How does a small protein grip a surface that mixes exposed strand backbone, greasy side chains and scattered charges? Each polar group it covers gives up water and needs a partner in return. That is the problem posed by this site on a DUF4265 domain-containing protein from Enterobacteriaceae. All structures and outcomes here are computed, and experiments might tell a different story.

Target sequence: MEAYLTSKSEFIKVTFRLIQDEDGYPPVSYESVWLKRNSNGEYELDNIPLYIYGVSKGDVITFQKSNDEYVVGGIAKRKGNSTLRIYINEAQQKENVISALKSLGGHIGTSASAALFSLDIPSDIPFLRVDAFLKSKYDDGILDYEDACLQHGDIDPIRVTECERLFNIACTTP

Starting binder, a 72-residue minibinder: SLDELFERLLEALAELLGEDPTSVMRYDNGETDELRVDGFLLVFVEDGVVVIAESEEHSEEVVERAREVIEQ

Folding the sequences together gives this model.
């Protein structure tokens, strides 16, 4: 099998520094993501974050070079996607939950961890419909879920404010 | 199936690259199923895997491991 290797200047890998709590969560100090340069010369987040709070796929990110690495500088524009973190309590249900979330219009990021995955909810997808599904599965004990970035317009402002507080605590931008 | 291939790739490459759960991520973006590995992107296309390498140290080893999984 032959892969066509291309190194395109439109992609930059940047690193978010994560602040771990007393229990060691998240279990890593850094999360690296890809940014893709758009037609305006701006760099948009091209990953679904796994542990990063306060930013979603599509957001315009600034960065700076530090010791041969690109480190995030800030968030220049928000594009309206929301990000949730999902922890499957019943492993045999993971496939069904993912399939249902995709049918609702969500995009899924999985890691090698069996229980954890990330959910990107595009700005044009009804947040409340996705949330109702997740709430139902939470009530049934199938999963737990966490707000990582809430940008949809119809979300309860108190819930948004609490999510933003987590960003100010959990993630430091230079 | 393609889904089974991506799961085998995710598992094998995560094992190769160590304990950081963000070193290998699979993204299901509706029309595109992507595997992203520390420093480069793997995307399966009909003719093979396109690898966008940022670091040469990882690309040779990762491509060889990916080839082994694909050829099973």
């Amino acid at each position: 099998m032959e892969a066509y290797l291309t190194s395109k200047s439109e992609f930059i890998k940047v690193t978010f520094r994560l602040i771990q709590d007393e229990d060691g969560y998240p279990p890593v100090s850094y999360e690296s993501v890809w940014l893709k340069r758009n037609s305006n010369g701006e760099y948009e987040l091209d990953n679904i974050p796994l542990y990063i709070y306060g930013v979603s796929k599509g957001d315009v990110i600034t960065f700076q070079k530090s010791n041969d690495e690109y480190v995030v500088g800030g968030i220049a524009k928000r594009k309206g996607n929301s990000t949730l973190r999902i922890y499957i309590n019943e492993a045999q249900q993971k496939e069904n939950v993912i399939s249902a979330l995709k049918s609702l219009g969500g995009h899924i990021g999985t890691s090698a961890s069996a229980a954890l995955f990330s959910l990107d909810i595009p700005s044009d997808i009804p947040f409340l419909r996705v949330d109702a599904f997740l709430k139902s599965k939470y009530d049934d004990g199938i999963l737990d879920y966490e707000d990582a970035c809430l940008q949809h317009g119809d979300i309860d402002p108190i819930r948004v404010t609490e999510c933003e507080r987590l960003f100010n605590i959990a993630c430091t931008t230079p | 199936s393609l889904d089974e291939l991506f799961e085998r790739l995710l598992e094998a490459l995560a094992e190769l690259l160590g304990e950081d759960p963000t070193s290998v991520m699979r993204y299901d973006n509706g029309e595109t199923d992507e595997l992203r590995v520390d420093g480069f992107l793997l995307v399966f296309v009909e003719d093979g895997v396109v690898v966008i390498a940022e670091s040469e140290e990882h690309s040779e080893e990762v491509v060889e491991r990916a080839r082994e999984v694909i050829e099973q």

The binder's first strand pairs with the target's strand at I108 to T110. The starting design is the first running best.

## Mutant 1: V24S

Problem: Would you expect V24S to loosen the binder's hold on the target?

Solution: Yes, the predicted hold loosens greatly. Binder V24, in the first strand, only grazes target T110, S111 and A112, and the serine version finds no reliable placement. Such light contact explains little, though valine may help keep the strand in shape.

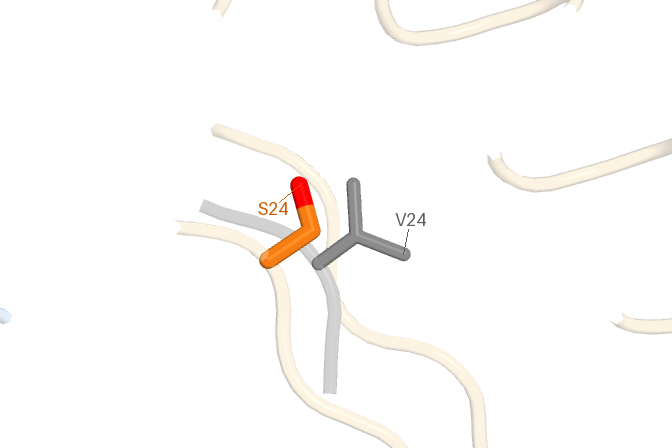
V24S has no target residue near enough to draw; close-ups show the old side chain in gray, the new in orange and target residues in blue. Throughout, dashed lines are the polar contacts of just the one model drawn; the discussion ignores those that don't recur across predictions.

## Mutant 2: I70Y

Problem: The claim is that I70Y makes a better binder than the running best. Agree or disagree?

Solution: Disagree; it is predicted to bind far worse. Binder I70, in the second helix, rests against target M1. With tyrosine, the arrangement of the complex becomes uncertain. The larger ring may fit poorly there or disturb the binder's own packing.

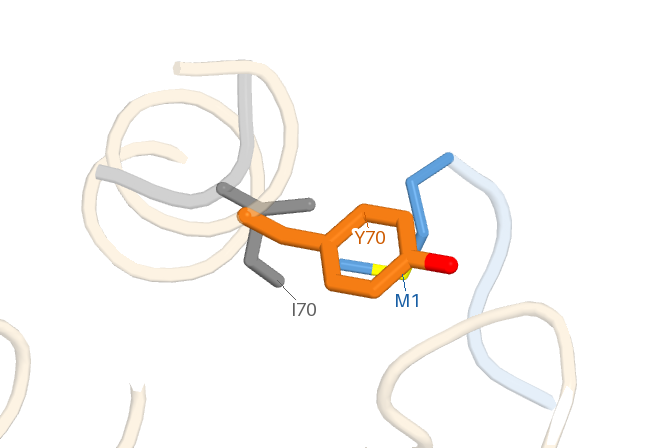
I70Y is laid onto the earlier pose beside target M1.

## Mutant 3: E54F

Problem: How does predicted affinity change with E54F?

Solution: It holds about steady. Binder loop residue E54 lies against target W34, whereas F54 packs on L5 and T6 and makes backbone hydrogen bonds with T6 and K8. Meanwhile, binder R36 loses its hydrogen bond to target N47 and nears the like-charged K57. Gains and losses may cancel, and E54 stays.

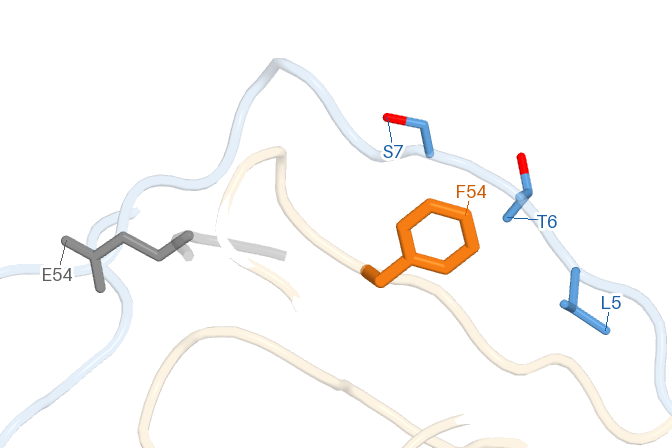
E54F is shown near target L5, T6 and S7, with the old binder laid onto the new pose.

## Mutant 4: Y27R

Problem: Does Y27R cost us anything in binding?

Solution: Yes, much of the predicted binding is lost. In the binder's first strand, Y27 packs against target N47, I48 and G109 and hydrogen-bonds to N47 and the I48 backbone. Arginine yields no dependable complex, plausibly because a flexible, charged chain is a poor substitute for that ring.

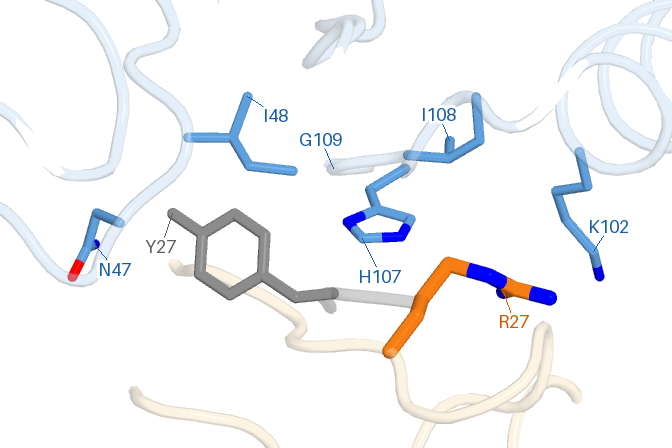
Y27R is laid onto the earlier pose near target N47, I48 and G109.

## Mutant 5: P21L, R26A, Y27F

Problem: Would you expect P21L, R26A and Y27F together to weaken the hold?

Solution: Yes, the modelled hold is far weaker. Binder P21 sits against target Y51, R26 pairs with T110 through its backbone, and Y27 carries a hydroxyl that phenylalanine lacks. The mutant has no settled position, and no single mutation can be blamed.

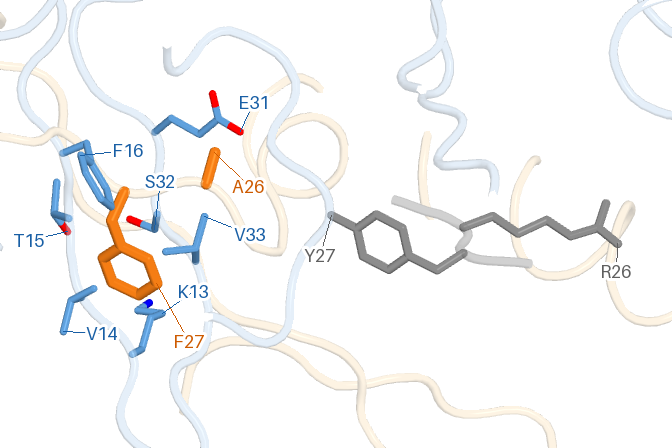
Y27F and R26A are laid onto the earlier pose, with target residues including K13, E31 and S32.

## Mutant 6: V24S, R26L, E54W

Problem: Suppose someone claims that V24S, R26L and E54W improve on the running best. Do you agree?

Solution: Disagree; computed binding is much worse. The mutations alter two binder strand residues by target T110 and the loop residue on W34, and no convincing complex emerges. V24S was very damaging alone, so it could account for this.

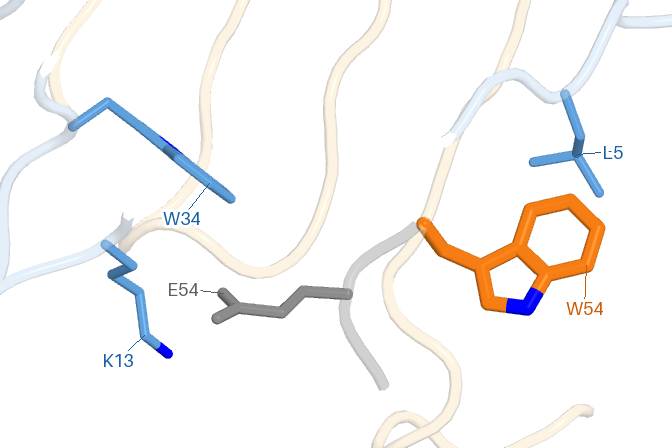
E54W is laid onto the earlier pose near target L5, K13 and W34.

## Mutant 7: D28Q

Problem: Describe the change in predicted affinity resulting from D28Q.

Solution: It rises sharply. Binder D28, in the first strand, forms a salt bridge with K102 on a target helix. Glutamine replaces this with a hydrogen bond, still packs on K102 and keeps the backbone bond to I108. Perhaps the salt bridge never repaid the cost of stripping water from aspartate, and glutamine also suits strands better. This mutant becomes the running best.

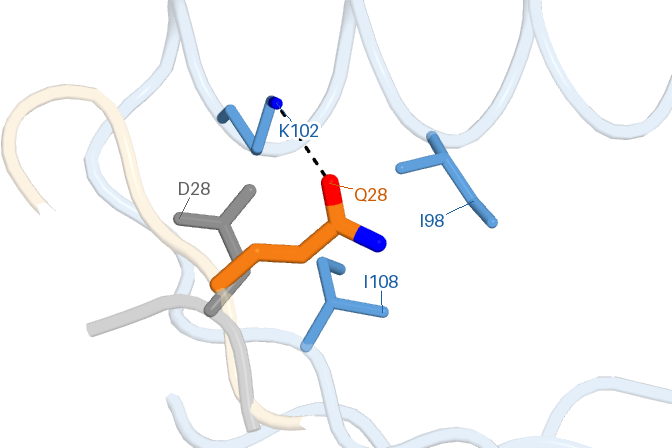
D28Q is shown with target I98, K102 and I108.

## Mutant 8: R26T, E56Q, V63I

Problem: Is there a binding cost to R26T, E56Q and V63I?

Solution: Yes, the predicted loss is large, leaving no trustworthy pose. Binder E56, in a loop, and V63, in the second helix, have no lasting target contacts. R26 bonds to target T110 through backbone atoms that threonine also has, so the contacts leave this unexplained.

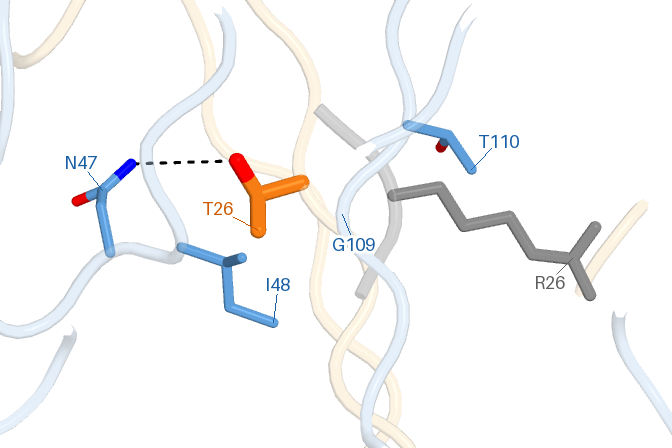
R26T is shown with target N47, I48, G109 and T110.

## Mutant 9: D38E, S55L, E71D

Problem: Should D38E, S55L and E71D loosen the grip?

Solution: No, the predicted grip is about unchanged. In the binder's loops, E38 only brushes target K13, where D38 made a salt bridge, while L55 adds K8 to serine's contacts with F11 and W34. Position 71 still makes no steady contact. Binder Y27 loses its bond to the I48 backbone, and binder L42 leaves W34. The added packing may offset these losses; nothing is carried forward.

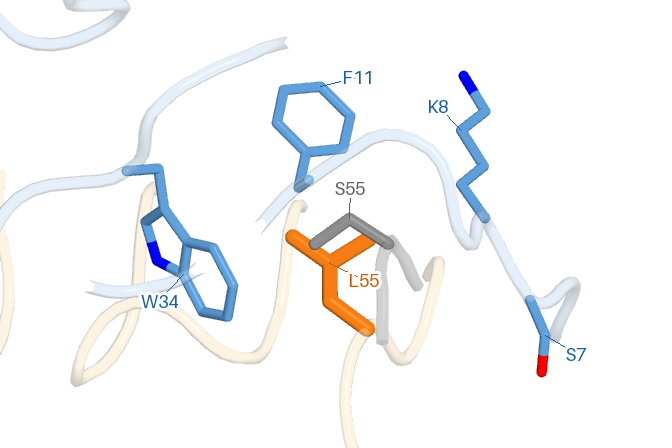
S55L is shown with target S7, K8, F11 and W34.

## Mutant 10: L10P, T22S, N29A

Problem: The claim is that L10P, T22S and N29A give a stronger binder. Agree or disagree?

Solution: Disagree; it is predicted to be far weaker. Binder L10 touches target S111, T22 touches E31, L50 and Y51, and N29 touches H107. The mutant cannot be placed with confidence. Proline within the first helix is a natural suspect, but it is not tested alone.

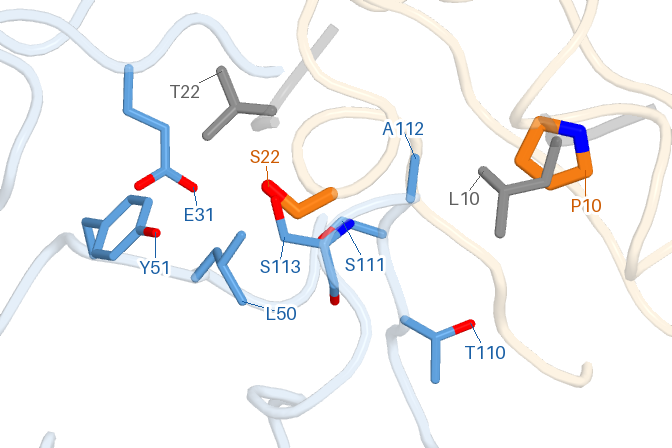
T22S and L10P are laid onto the earlier pose near target E31, L50, Y51 and S111.

## Mutant 11: Q28S

Problem: What happens to predicted affinity with Q28S?

Solution: It stays roughly level. Serine gives up glutamine's packing on target K102 but keeps the hydrogen bond to it and the backbone bond to I108. This suggests that a neutral polar side chain matters more than its length. Q28 remains.

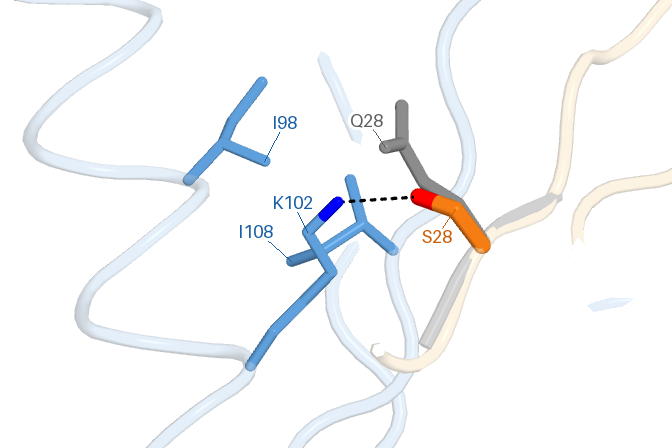
Q28S is shown with target I98, K102 and I108.

## Mutant 12: H58Q

Problem: Does H58Q cost any binding?

Solution: No, modelled binding holds. Neither residue at this binder loop position contacts the target consistently. Elsewhere, binder P21 gains a backbone hydrogen bond to target S111, and Q28 loses its bond to K102. The running best keeps H58.

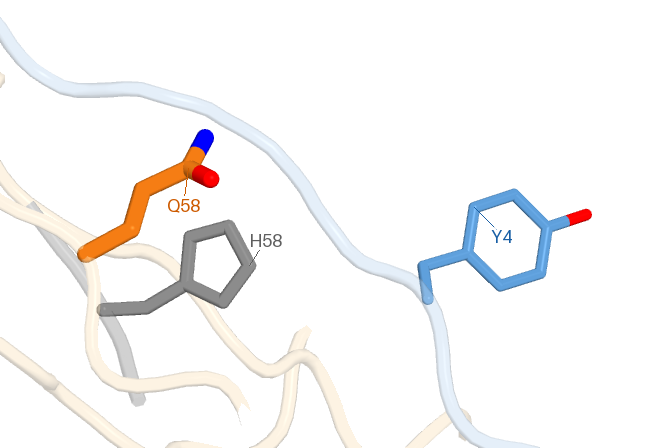
H58Q is shown with target Y4.

## Mutant 13: R26L, R36I, S55L

Problem: Would you expect R26L, R36I and S55L to loosen the hold?

Solution: Yes, the predicted hold loosens greatly, and the binder's placement is unresolved. Isoleucine cannot reproduce the salt bridge and hydrogen bond from R36, in the binder's second strand, to target D46. S55L was tolerated in mutant 9, so suspicion falls on the two lost arginines, without separating them.

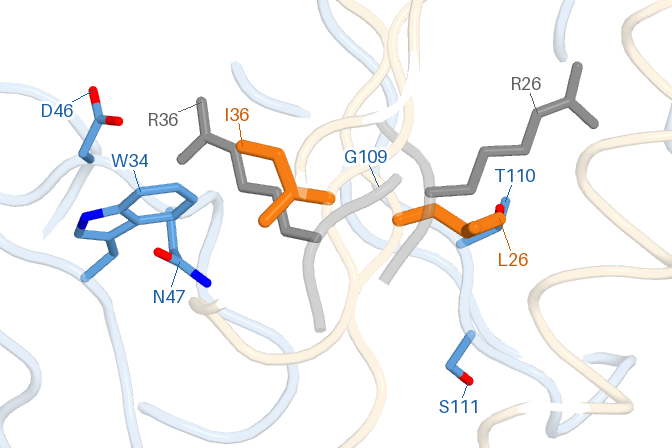
R26L and R36I are laid onto the earlier pose near target D46, N47 and T110.

## Mutant 14: T22G, N29Y, F40K

Problem: The claim is that T22G, N29Y and F40K beat the running best. Agree or disagree?

Solution: Agree; predicted binding is far better, and the pose shifts. Binder T22 packed on target E31, L50 and Y51, whereas G22 just skims S32 and W34. Y29 retains the contact with H107, and position 40, in the third strand, moves from target K13 to F11. Binder D20 now packs on and hydrogen-bonds to target S32, while M25 leaves L50 and Y27 leaves N47. Glycine may let the loop resettle, but the credit cannot be divided. All three mutations join the running best.

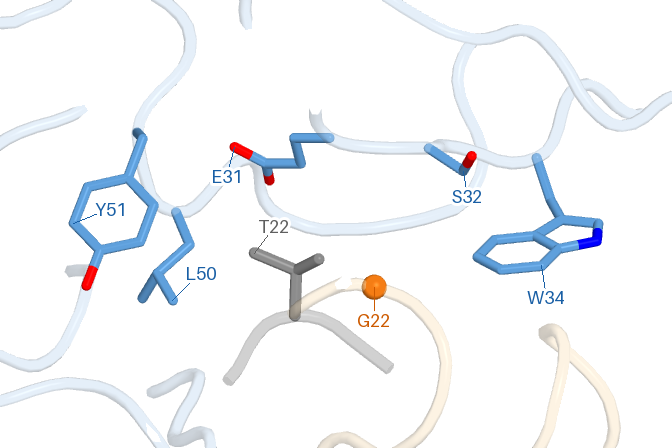
T22G is shown with target E31, S32, W34, L50 and Y51.

## Mutant 15: L10M, R26A, Y27W

Problem: Describe how L10M, R26A and Y27W change predicted affinity.

Solution: It falls steeply, with no credible docking. Binder L10 packs on target S111 and A112, R26 pairs with T110, and Y27 lies on I48 and G109. Tryptophan may be too bulky there, though either other mutation could be responsible.

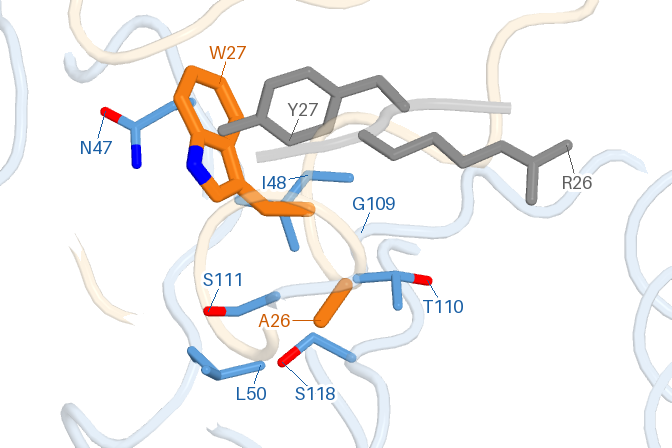
Y27W and R26A are laid onto the earlier pose near target I48, G109 and T110.

## Mutant 16: Q28D, Y29L, F44Y

Problem: Do Q28D, Y29L and F44Y cost us anything?

Solution: Yes, predicted binding drops. Binder D28 restores the salt bridge to target K102, L29 still touches H107, and strand position 44 makes no regular contact. Binder Y27 regains target N47, and R36 bonds to the D46 backbone again, yet these additions bring no net benefit. The result fits the earlier preference against aspartate at 28 without isolating it. These mutations are dropped.

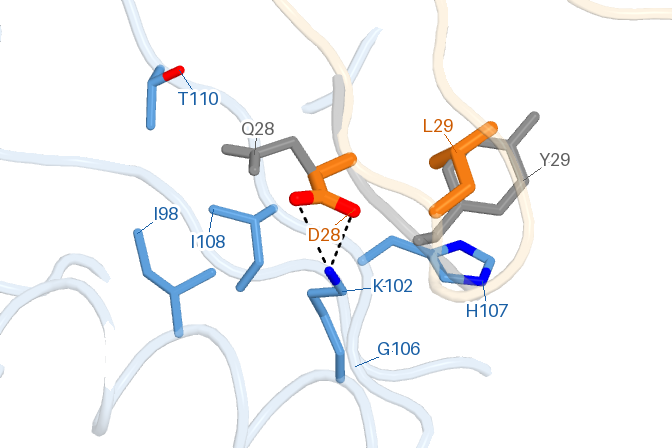
Q28D and Y29L are shown with target residues including K102, H107 and I108.

## What this target wants

The best design overall is mutant 14, carrying T22G, D28Q, N29Y and F40K. Its interface is modelled with confidence, and it is predicted to bind far better than the start.

Final sequence: SLDELFERLLEALAELLGEDPGSVMRYQYGETDELRVDGKLLVFVEDGVVVIAESEEHSEEVVERAREVIEQ

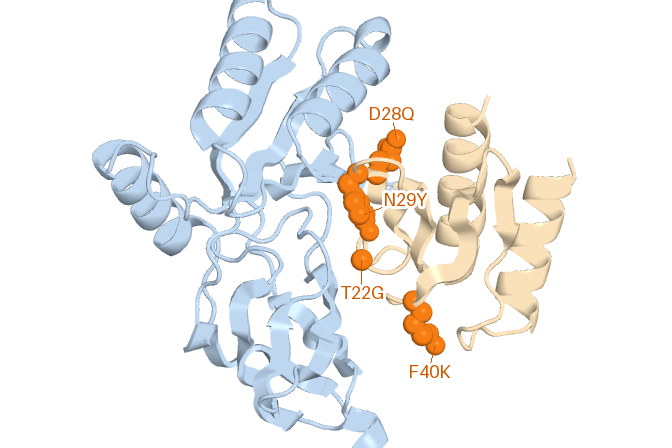
The final complex shows the target in pale blue, the binder in pale orange and the side chains changed from the start as orange spheres.

The predictions favor a binder strand whose backbone pairs with target T110 and I108 through positions 26 and 28. Along it, they favor tyrosine at 27 against I48 and G109, and neutral glutamine or serine at 28. M25 covers target G109 to S111, and Y29 meets H107.

Around that strand, the best model places binder D20 on target S32, P21 on Y51, L10 on S111 and A112, D38 on W34 and K40 on F11, with R36 forming a salt bridge to D46. G22, Y29 and K40 are supported only as a set.

The predictions argue against serine at 24, arginine at 27, aspartate at 28 and tyrosine at 70. Keeping R26 is prudent, since every mutant replacing it fares far worse, although always alongside other mutations.